Mutating a nanobody against a Methylocystis STAS domain

The target is a STAS domain-containing protein from Methylocystis, possibly a single domain of it: MKLEIAELDHGVLEILLSGRLDVDGALEIDEDFKNAVAGKRHVVVDLSNVDYLASLGIRTLVLGAKTASNIGGKLVVLAPQRNVEKVLRESNIDTLIPIIRDVAEVDLVFGL

The starting binder is a nanobody of 112 residues: EVQLVESGGGLVQAGGSLRLSCVASGILVSKQDMAWYRQPPGNERDWVATIVDGFTIYADSVKGRFTVSRDNAKNTLYLQMNSLEPEDTATYYCWDENLKIWGQGTLVTVSS

Predicted structure:
């Protein structure tokens, strides 16, 4: 599991995840993910290169979303693969974490 | 001062049930992101479940057998454990995700 950080327009934080968000993958990036989200109002987690999502990976995303929400912000997920999107929707996580398909949607989802 | 005190551990036969309690002081359980962890003998602490607002996320090994709940009137977090297996033998810890505070732990032993 690899985590990369970028900045999009309007100061939006992009976190690019690559690999498997299984137990080992989630543990590998846990501290870096928490540190990246801390203090950020507008967070996009790009899941386009994530091919598996386990329950501990869902915990990572939910805690990140709550961290952003606590300071009046929002965390969204970008371009999950079909199997990952199915897990997110079946877990009803999409009611807390909006799912967008294209980077063009970023400004609209944050009201920018 | 914030304290988390676990109780309800003990010896139980495989297939049995047990309910653990985590009584909080200095915080309101209803306003915290809370978790259960367990430490099997001679091993590291493993994540069991996390509760964030109305969402509860379980490790795959306990999903369908364990349930987390809160009693806000008693300021208590519960872990209901059903269909217990010897592999569930561990010291169980309550964890506050926001304050990074552990409880003292309660030992659960599942005999075959």

The site centers on the target's helical residues S55, L56, I58, R59, V62, L63 and K66, with K34 and a loop stretch from N92 to L96 also in reach. The nanobody meets it with all three CDRs and part of its framework, where W47 lies against the target's S55, L56 and R59. Residues are numbered sequentially along each chain, with no antibody scheme. None of these binders has been made or tested, and every structure and outcome is computed. Each mutant is built on the current lead, the best design so far, and compared with it.

Consider V52A, in the binder's CDR2, where the valine rests against the target's V62 and K66. The predicted affinity is sharply lowered. Alanine only grazes those residues, and new packing between the binder's D53 and the target's K66 does not compensate. The valine's methyl groups probably fill space beside V62 and the hydrocarbon stem of the lysine that alanine leaves empty.

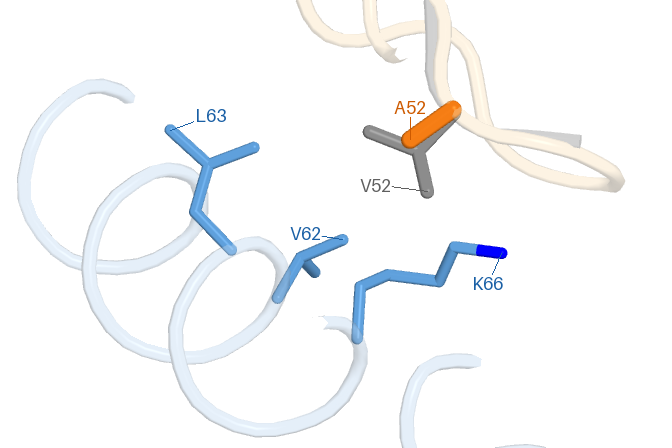
V52A beside the target's V62, L63 and K66, with the old side chain in gray, the new one in orange and target residues in blue. Here and below, any dashes link polar atoms that lie close in one sampled model; a bond that most other predictions lack is treated as absent in the text.

F55A removes a CDR2 ring that lies on the target's N92 and I93. Relative to the current lead, it makes the nanobody a much poorer binder in the prediction. Alanine keeps just a faint contact with the target's L96, and the binder's I57 loses its packing on the target's S55. A large side chain seems necessary to reach this loop, and it may also steady the neighboring CDR2 contacts.

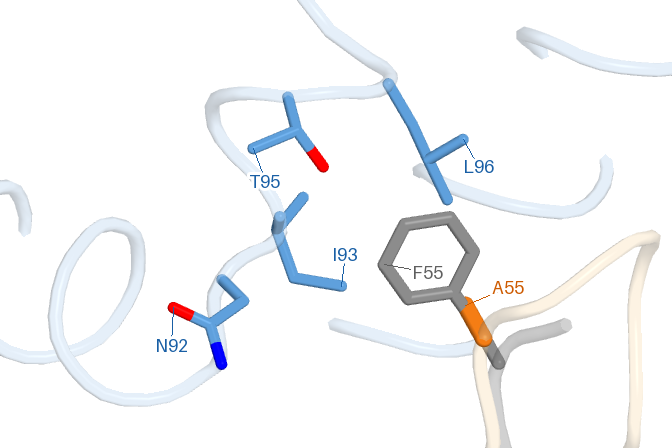
F55A with the target's N92, I93, T95 and L96.

The binder's I57, also in CDR2, nestles against the target's S55, I58 and V62. For I57T, computed binding is far lower, and no reliable pose emerges. Threonine is branched like isoleucine but is shorter and carries a hydroxyl, which likely suits this largely nonpolar patch badly.

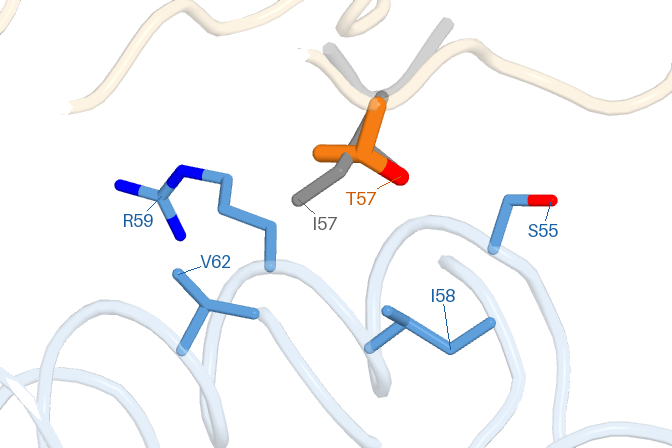
I57T with the target's S55, I58, R59 and V62.

Y58L changes a CDR2 residue whose backbone forms a hydrogen bond with the target's S55. Following this mutation, the complex shows improved predicted binding. The backbone bond persists, while the binder's E97, in CDR3, switches its salt bridge from the target's R59 to K34. The leucine adds no contact of its own, so the gain has no clear explanation at the interface. Y58L is carried forward in the current lead.

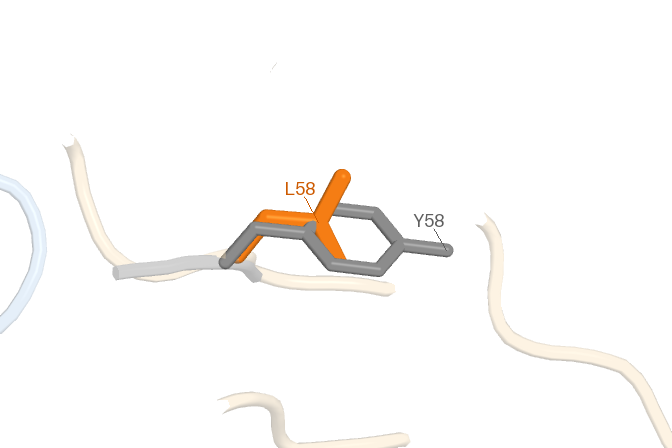
Y58L, with no target residue close enough to be drawn.

Consider D33I, V52L, F55Y and L58T together. In the current lead, D33 of CDR1 forms a salt bridge with the target's K66, V52 touches V62 and K66, F55 covers V62, N92 and I93, and the backbone of L58 bonds to S55. The predicted affinity falls steeply, and the mutant cannot be placed on the target with confidence. Losing the charge that pairs with K66 is a plausible cause, but no single mutation can be blamed.

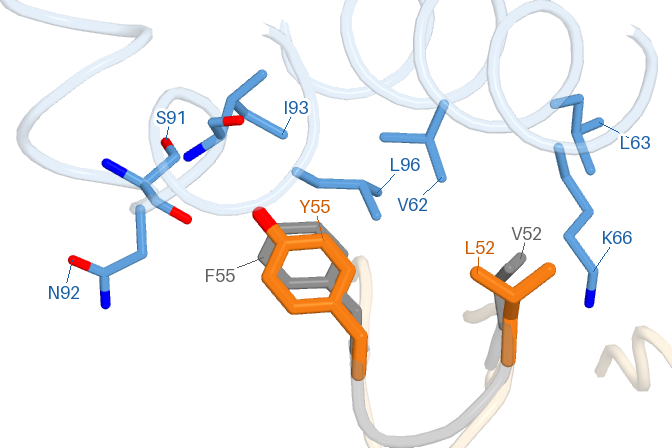
F55Y and V52L laid onto the earlier design's pose, near the target's V62, L63, K66, N92, I93 and L96.

D33N alone swaps the aspartate that pairs with the target's K66 for a neutral amide. It makes the nanobody a far poorer binder in the model, with no dependable pose. Asparagine is nearly the same size and can still form hydrogen bonds, so the negative charge is probably what matters. That loss could also account for the preceding result with D33I.

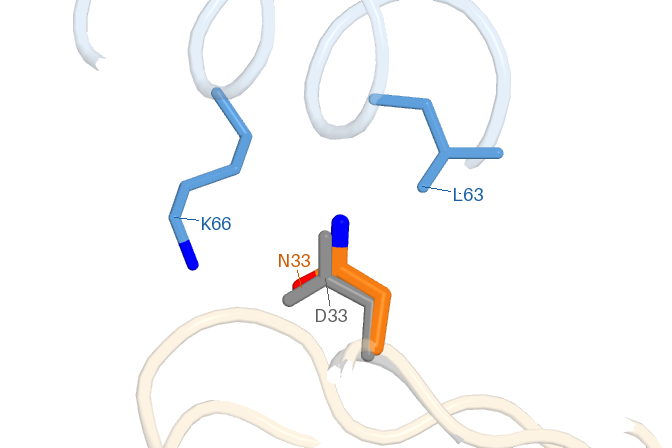
D33N laid onto the earlier design's pose, with the target's L63 and K66.

The next mutant combines Q32E, D53N, G54S and L99R. Of these binder residues, only D53 has a stable contact, its own salt bridge to the target's K66. For this combination, predicted binding is about steady. N53 forms a hydrogen bond with K66, the other new side chains stay out of lasting contact, and the binder's E97 regains its salt bridge to the target's R59. The charge at 53 looks more dispensable than that at 33, although the accompanying changes could mask a cost. The current lead is unchanged.

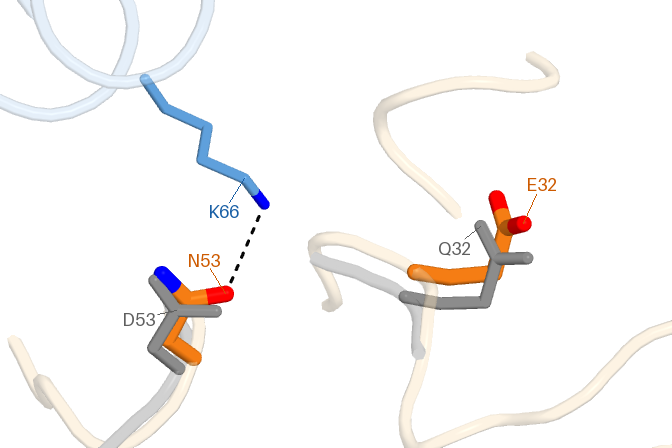
D53N and Q32E, with the target's K66.

D53S, F55Y, I57E and L58K all fall in CDR2. They alter, in order, a salt bridge to the target's K66, the ring against V62, N92 and I93, the side chain against I58, R59 and V62, and the residue whose backbone bonds to S55. Following these mutations, the complex shows severely impaired predicted binding and no trustworthy pose. Burying a glutamate against nonpolar residues would be costly and fits the result for I57T, but this mutant does not isolate it.

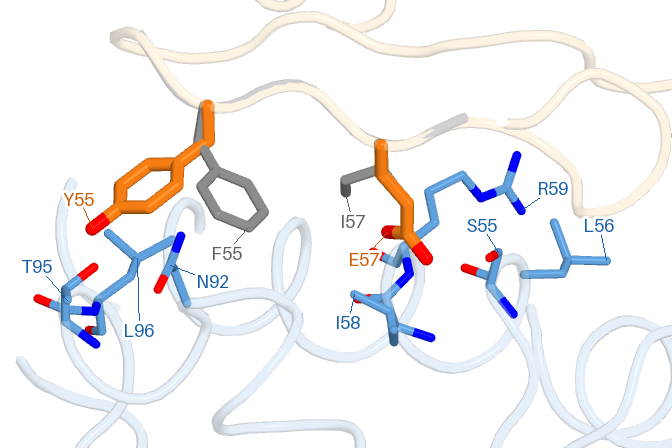
I57E and F55Y laid onto the earlier design's pose, near the target's S55, I58, R59, N92, T95 and L96.

Consider V52W, L58T, E97Y and K100E. The binder's V52 contacts the target's V62 and K66, and L58 bonds to S55 through its backbone. In CDR3, E97 pairs with the target's K34 and leans on L63, while K100 sits near the like charge of K34. The expected affinity is greatly lowered, and the model finds no convincing pose. Reversing the charge at 100 could in principle relieve repulsion, but any benefit may be swamped by a tryptophan crowding the valine's space or by the removal of E97.

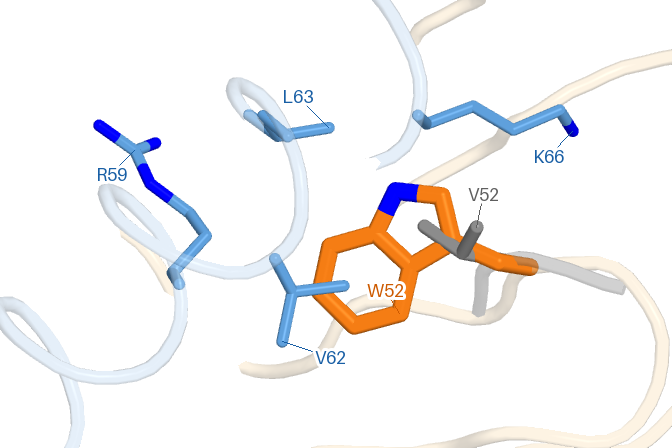
V52W laid onto the earlier design's pose, with the target's R59, V62, L63 and K66.

D33T, V52Y, F55Y and E97Y replace the binder's acidic partners for the target's K66 and K34, along with the valine against V62 and K66 and the ring against V62, N92 and I93. Relative to the current lead, they yield a much poorer predicted binder whose placement is uncertain. Taking two acids away from a site rich in positive charge is likely unfavorable, and tyrosine may be too large at 52. These effects cannot be separated here.

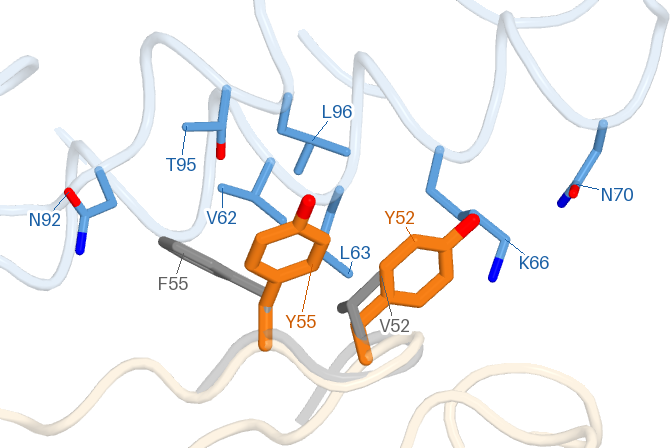
V52Y and F55Y laid onto the earlier design's pose, near the target's V62, L63, K66, N92, T95 and L96.

The binder's A59, at the end of CDR2, only brushes the target's S55. For A59G, computed binding is higher. Glycine makes the same marginal contact and nothing else changes, so the contacts do not explain the result. Its greater backbone freedom might help the surrounding residues settle against S55. A59G joins Y58L in the current lead.

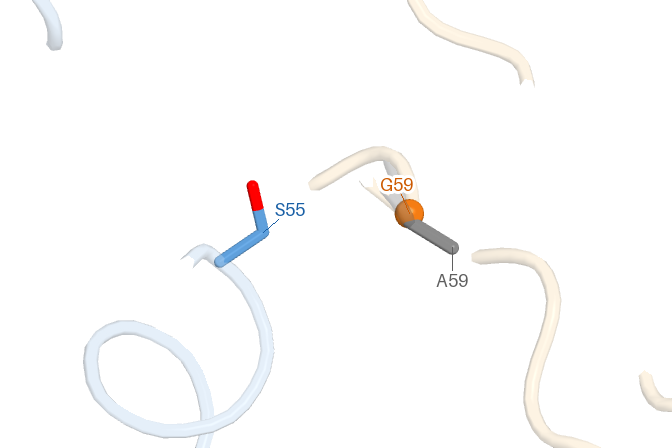
A59G with the target's S55.

I57W puts the largest side chain in place of an isoleucine that now touches the target's S55, I58, R59 and V62. Following this mutation, the modelled complex shows heavily impaired binding, and its pose is no longer reliable. Being hydrophobic is evidently not enough at this position. The indole ring is probably too bulky to sit against the helix as isoleucine does.

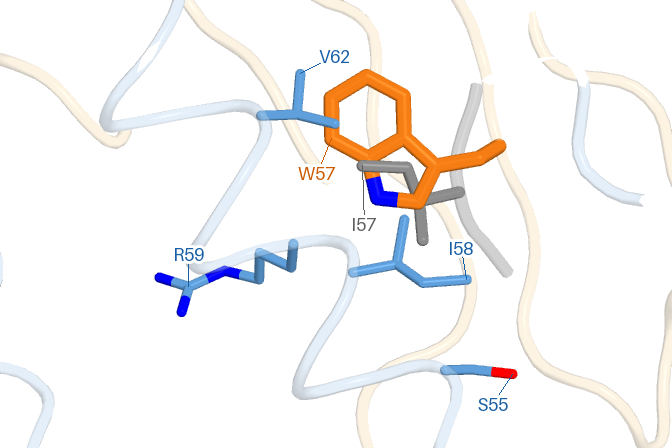
I57W with the target's S55, I58, R59 and V62.

Consider L58F, again at the residue whose backbone bonds to the target's S55. The predicted affinity is lowered. That bond survives, but the binder's framework residue D60 loses its hydrogen bond to the backbone of S55. Leucine has now outperformed both tyrosine and phenylalanine, which suggests that an aromatic ring here indirectly disturbs the way this stretch meets the target.

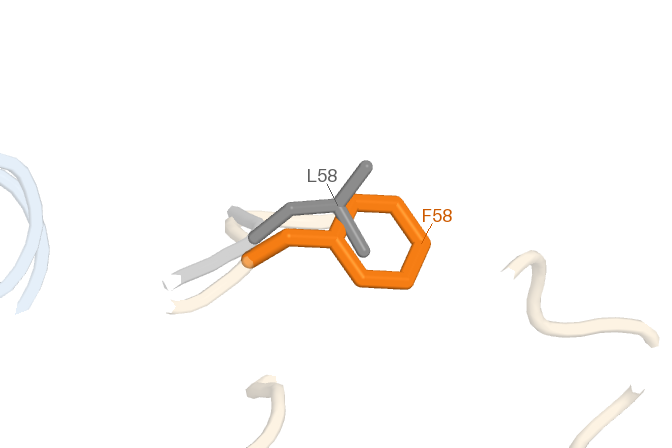
L58F, with no target residue near enough to be shown.

L28D and V29L in CDR1 come together with G54K and F55Y in CDR2. Only F55 has lasting contacts, with the target's V62, N92, I93 and L96. Relative to the current lead, these mutations are predicted to make the nanobody a better binder. Y55 forms a hydrogen bond with the target's T95 and rests on L96, the binder's I57 loses contact with the target's R59, and the other new residues make no steady contact. Tyrosine plausibly suits this loop by offering both a ring and a hydroxyl, though the gain belongs to the whole set. Its presence also suggests that the earlier mutants containing F55Y suffered from their other changes. All four mutations enter the current lead.

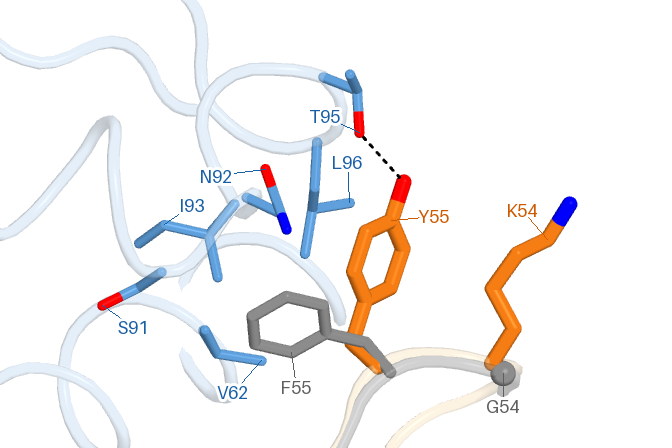
F55Y and G54K, with the target's V62, N92, I93, T95 and L96.

I57Y tries a tyrosine where the isoleucine lies against the target's S55, I58 and V62. For this mutant, predicted binding is much lower, with no well-defined pose. As with tryptophan, a large flat ring probably does not fit a space suited to a compact, branched side chain.

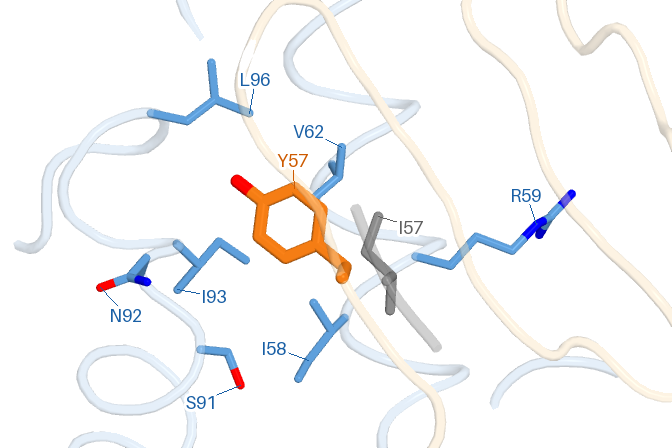
I57Y with the target's I58, R59, V62, N92, I93 and L96.

D53E lengthens an acidic side chain that both leans on the target's K66 and forms a salt bridge with it. Following the mutation, the complex shows essentially unchanged predicted binding. Glutamate still rests against the lysine but no longer makes the bridge. Together with the mutant containing D53N, this suggests that the bridge from 53 contributes little. The current lead keeps D53.

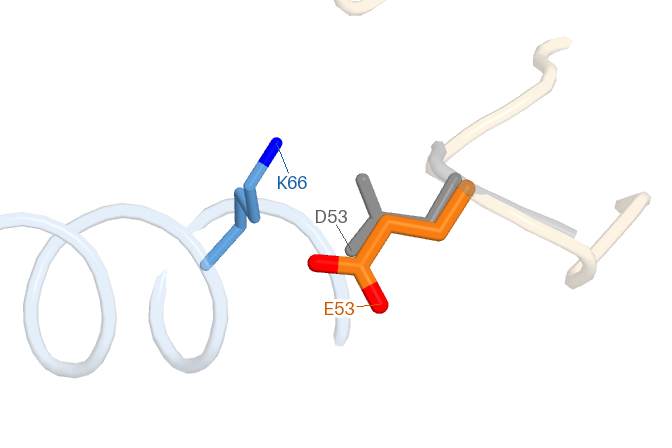
D53E with the target's K66.

Consider D33I, T50S, D53V and Y55R. The binder's D33 and D53 both pair with the target's K66, T50 of CDR2 rests on R59, and Y55 engages T95 and L96. The computed affinity drops steeply, and no credible pose remains. K66 is left without either acidic partner, and the ring at 55 is gone too. The results for D33N and F55A make either loss a reasonable suspect.

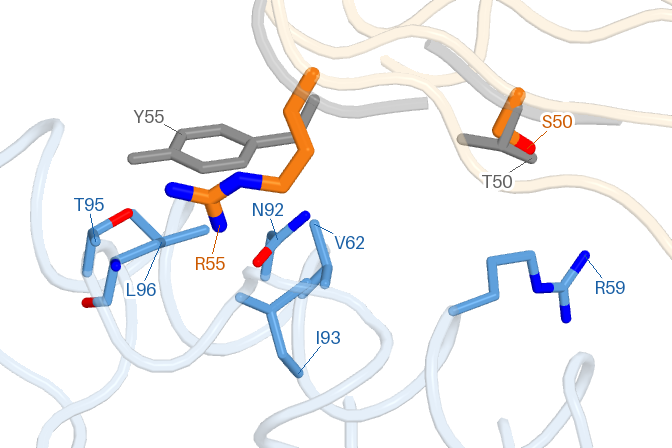
Y55R and T50S laid onto the earlier design's pose, near the target's R59, V62, N92, I93, T95 and L96.

T50I on its own makes the residue against the target's R59 larger and nonpolar. Relative to the current lead, the mutant is predicted to be a roughly equivalent binder. Isoleucine reaches the target's L63 as well as R59, the binder's Y55 gains a hydrogen bond to the backbone of L96, and E97 again pairs with R59. The position appears to accept either branched side chain, and added contacts need not mean tighter predicted binding. T50 stays.

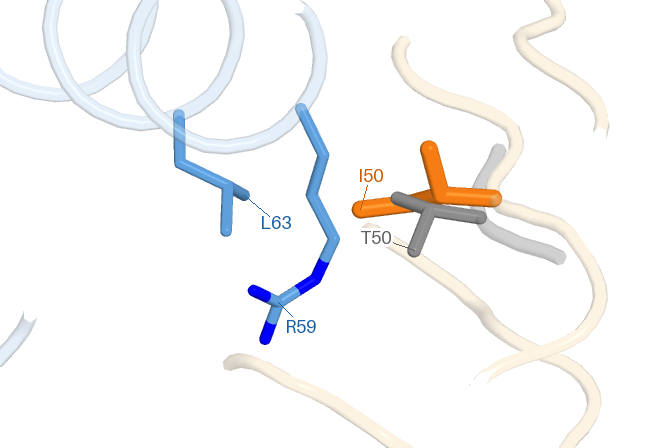
T50I with the target's R59 and L63.

I57A trims the isoleucine against the target's S55, I58 and V62 to a methyl group. For this mutant, modelled binding is far lower. Alanine holds no steady contact. The binder's Y55 picks up the target's V62 but loses its hydrogen bond to T95, and E97 gains a salt bridge to R59. With smaller, more polar and bulkier replacements all faring badly, the likely requirement at 57 is a nonpolar side chain of closely matched shape.

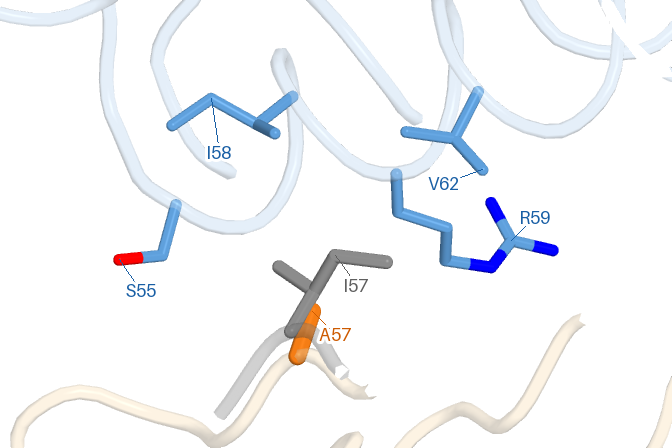
I57A with the target's S55, I58, R59 and V62.

The best design overall carries L28D, V29L, G54K, F55Y, Y58L and A59G. It is predicted to bind far better than the starting nanobody, and its interface is modelled with confidence.

Its sequence is: EVQLVESGGGLVQAGGSLRLSCVASGIDLSKQDMAWYRQPPGNERDWVATIVDKYTILGDSVKGRFTVSRDNAKNTLYLQMNSLEPEDTATYYCWDENLKIWGQGTLVTVSS

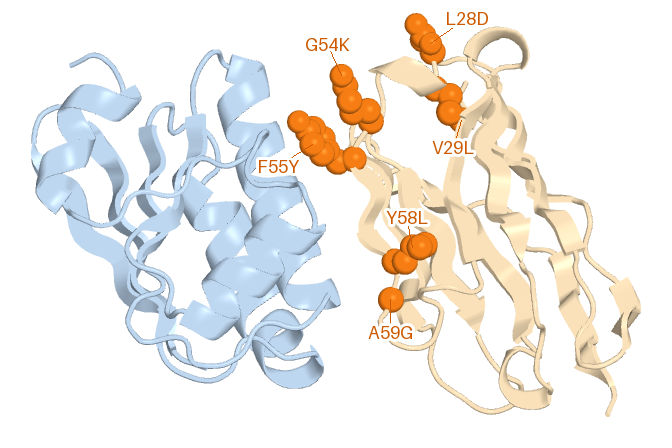
The whole final complex, with the target in pale blue, the binder in pale orange and the side chains that differ from the start as orange spheres.

Against this target, the predictions favor a binder that fits the helix closely and answers the positive charge of K66. The interface relies most clearly on the binder's I57 against the target's S55, I58 and V62, on V52 against V62 and K66, and on the acidic D33 paired with K66. Binder position 55 favors an aromatic ring reaching the target's loop, and in the best design this is a tyrosine bonded to T95 and resting on L96. Leucine at 58 and glycine at 59 help for reasons the contacts leave unclear, while positions 50 and 53 tolerate some variation.

The binder's Y37, W47, D60 and K63 supply framework contacts around the target's S55 and R59 but were never mutated. E97 and K100, near the target's K34, were changed only in combinations, so their individual value is unknown. The predictions argue against neutralizing D33, cutting 52 or 55 down to alanine, placing an aromatic ring at 58, or making 57 smaller, polar or bulkier. Large rings at 52 also look risky, though they were tried only alongside other mutations.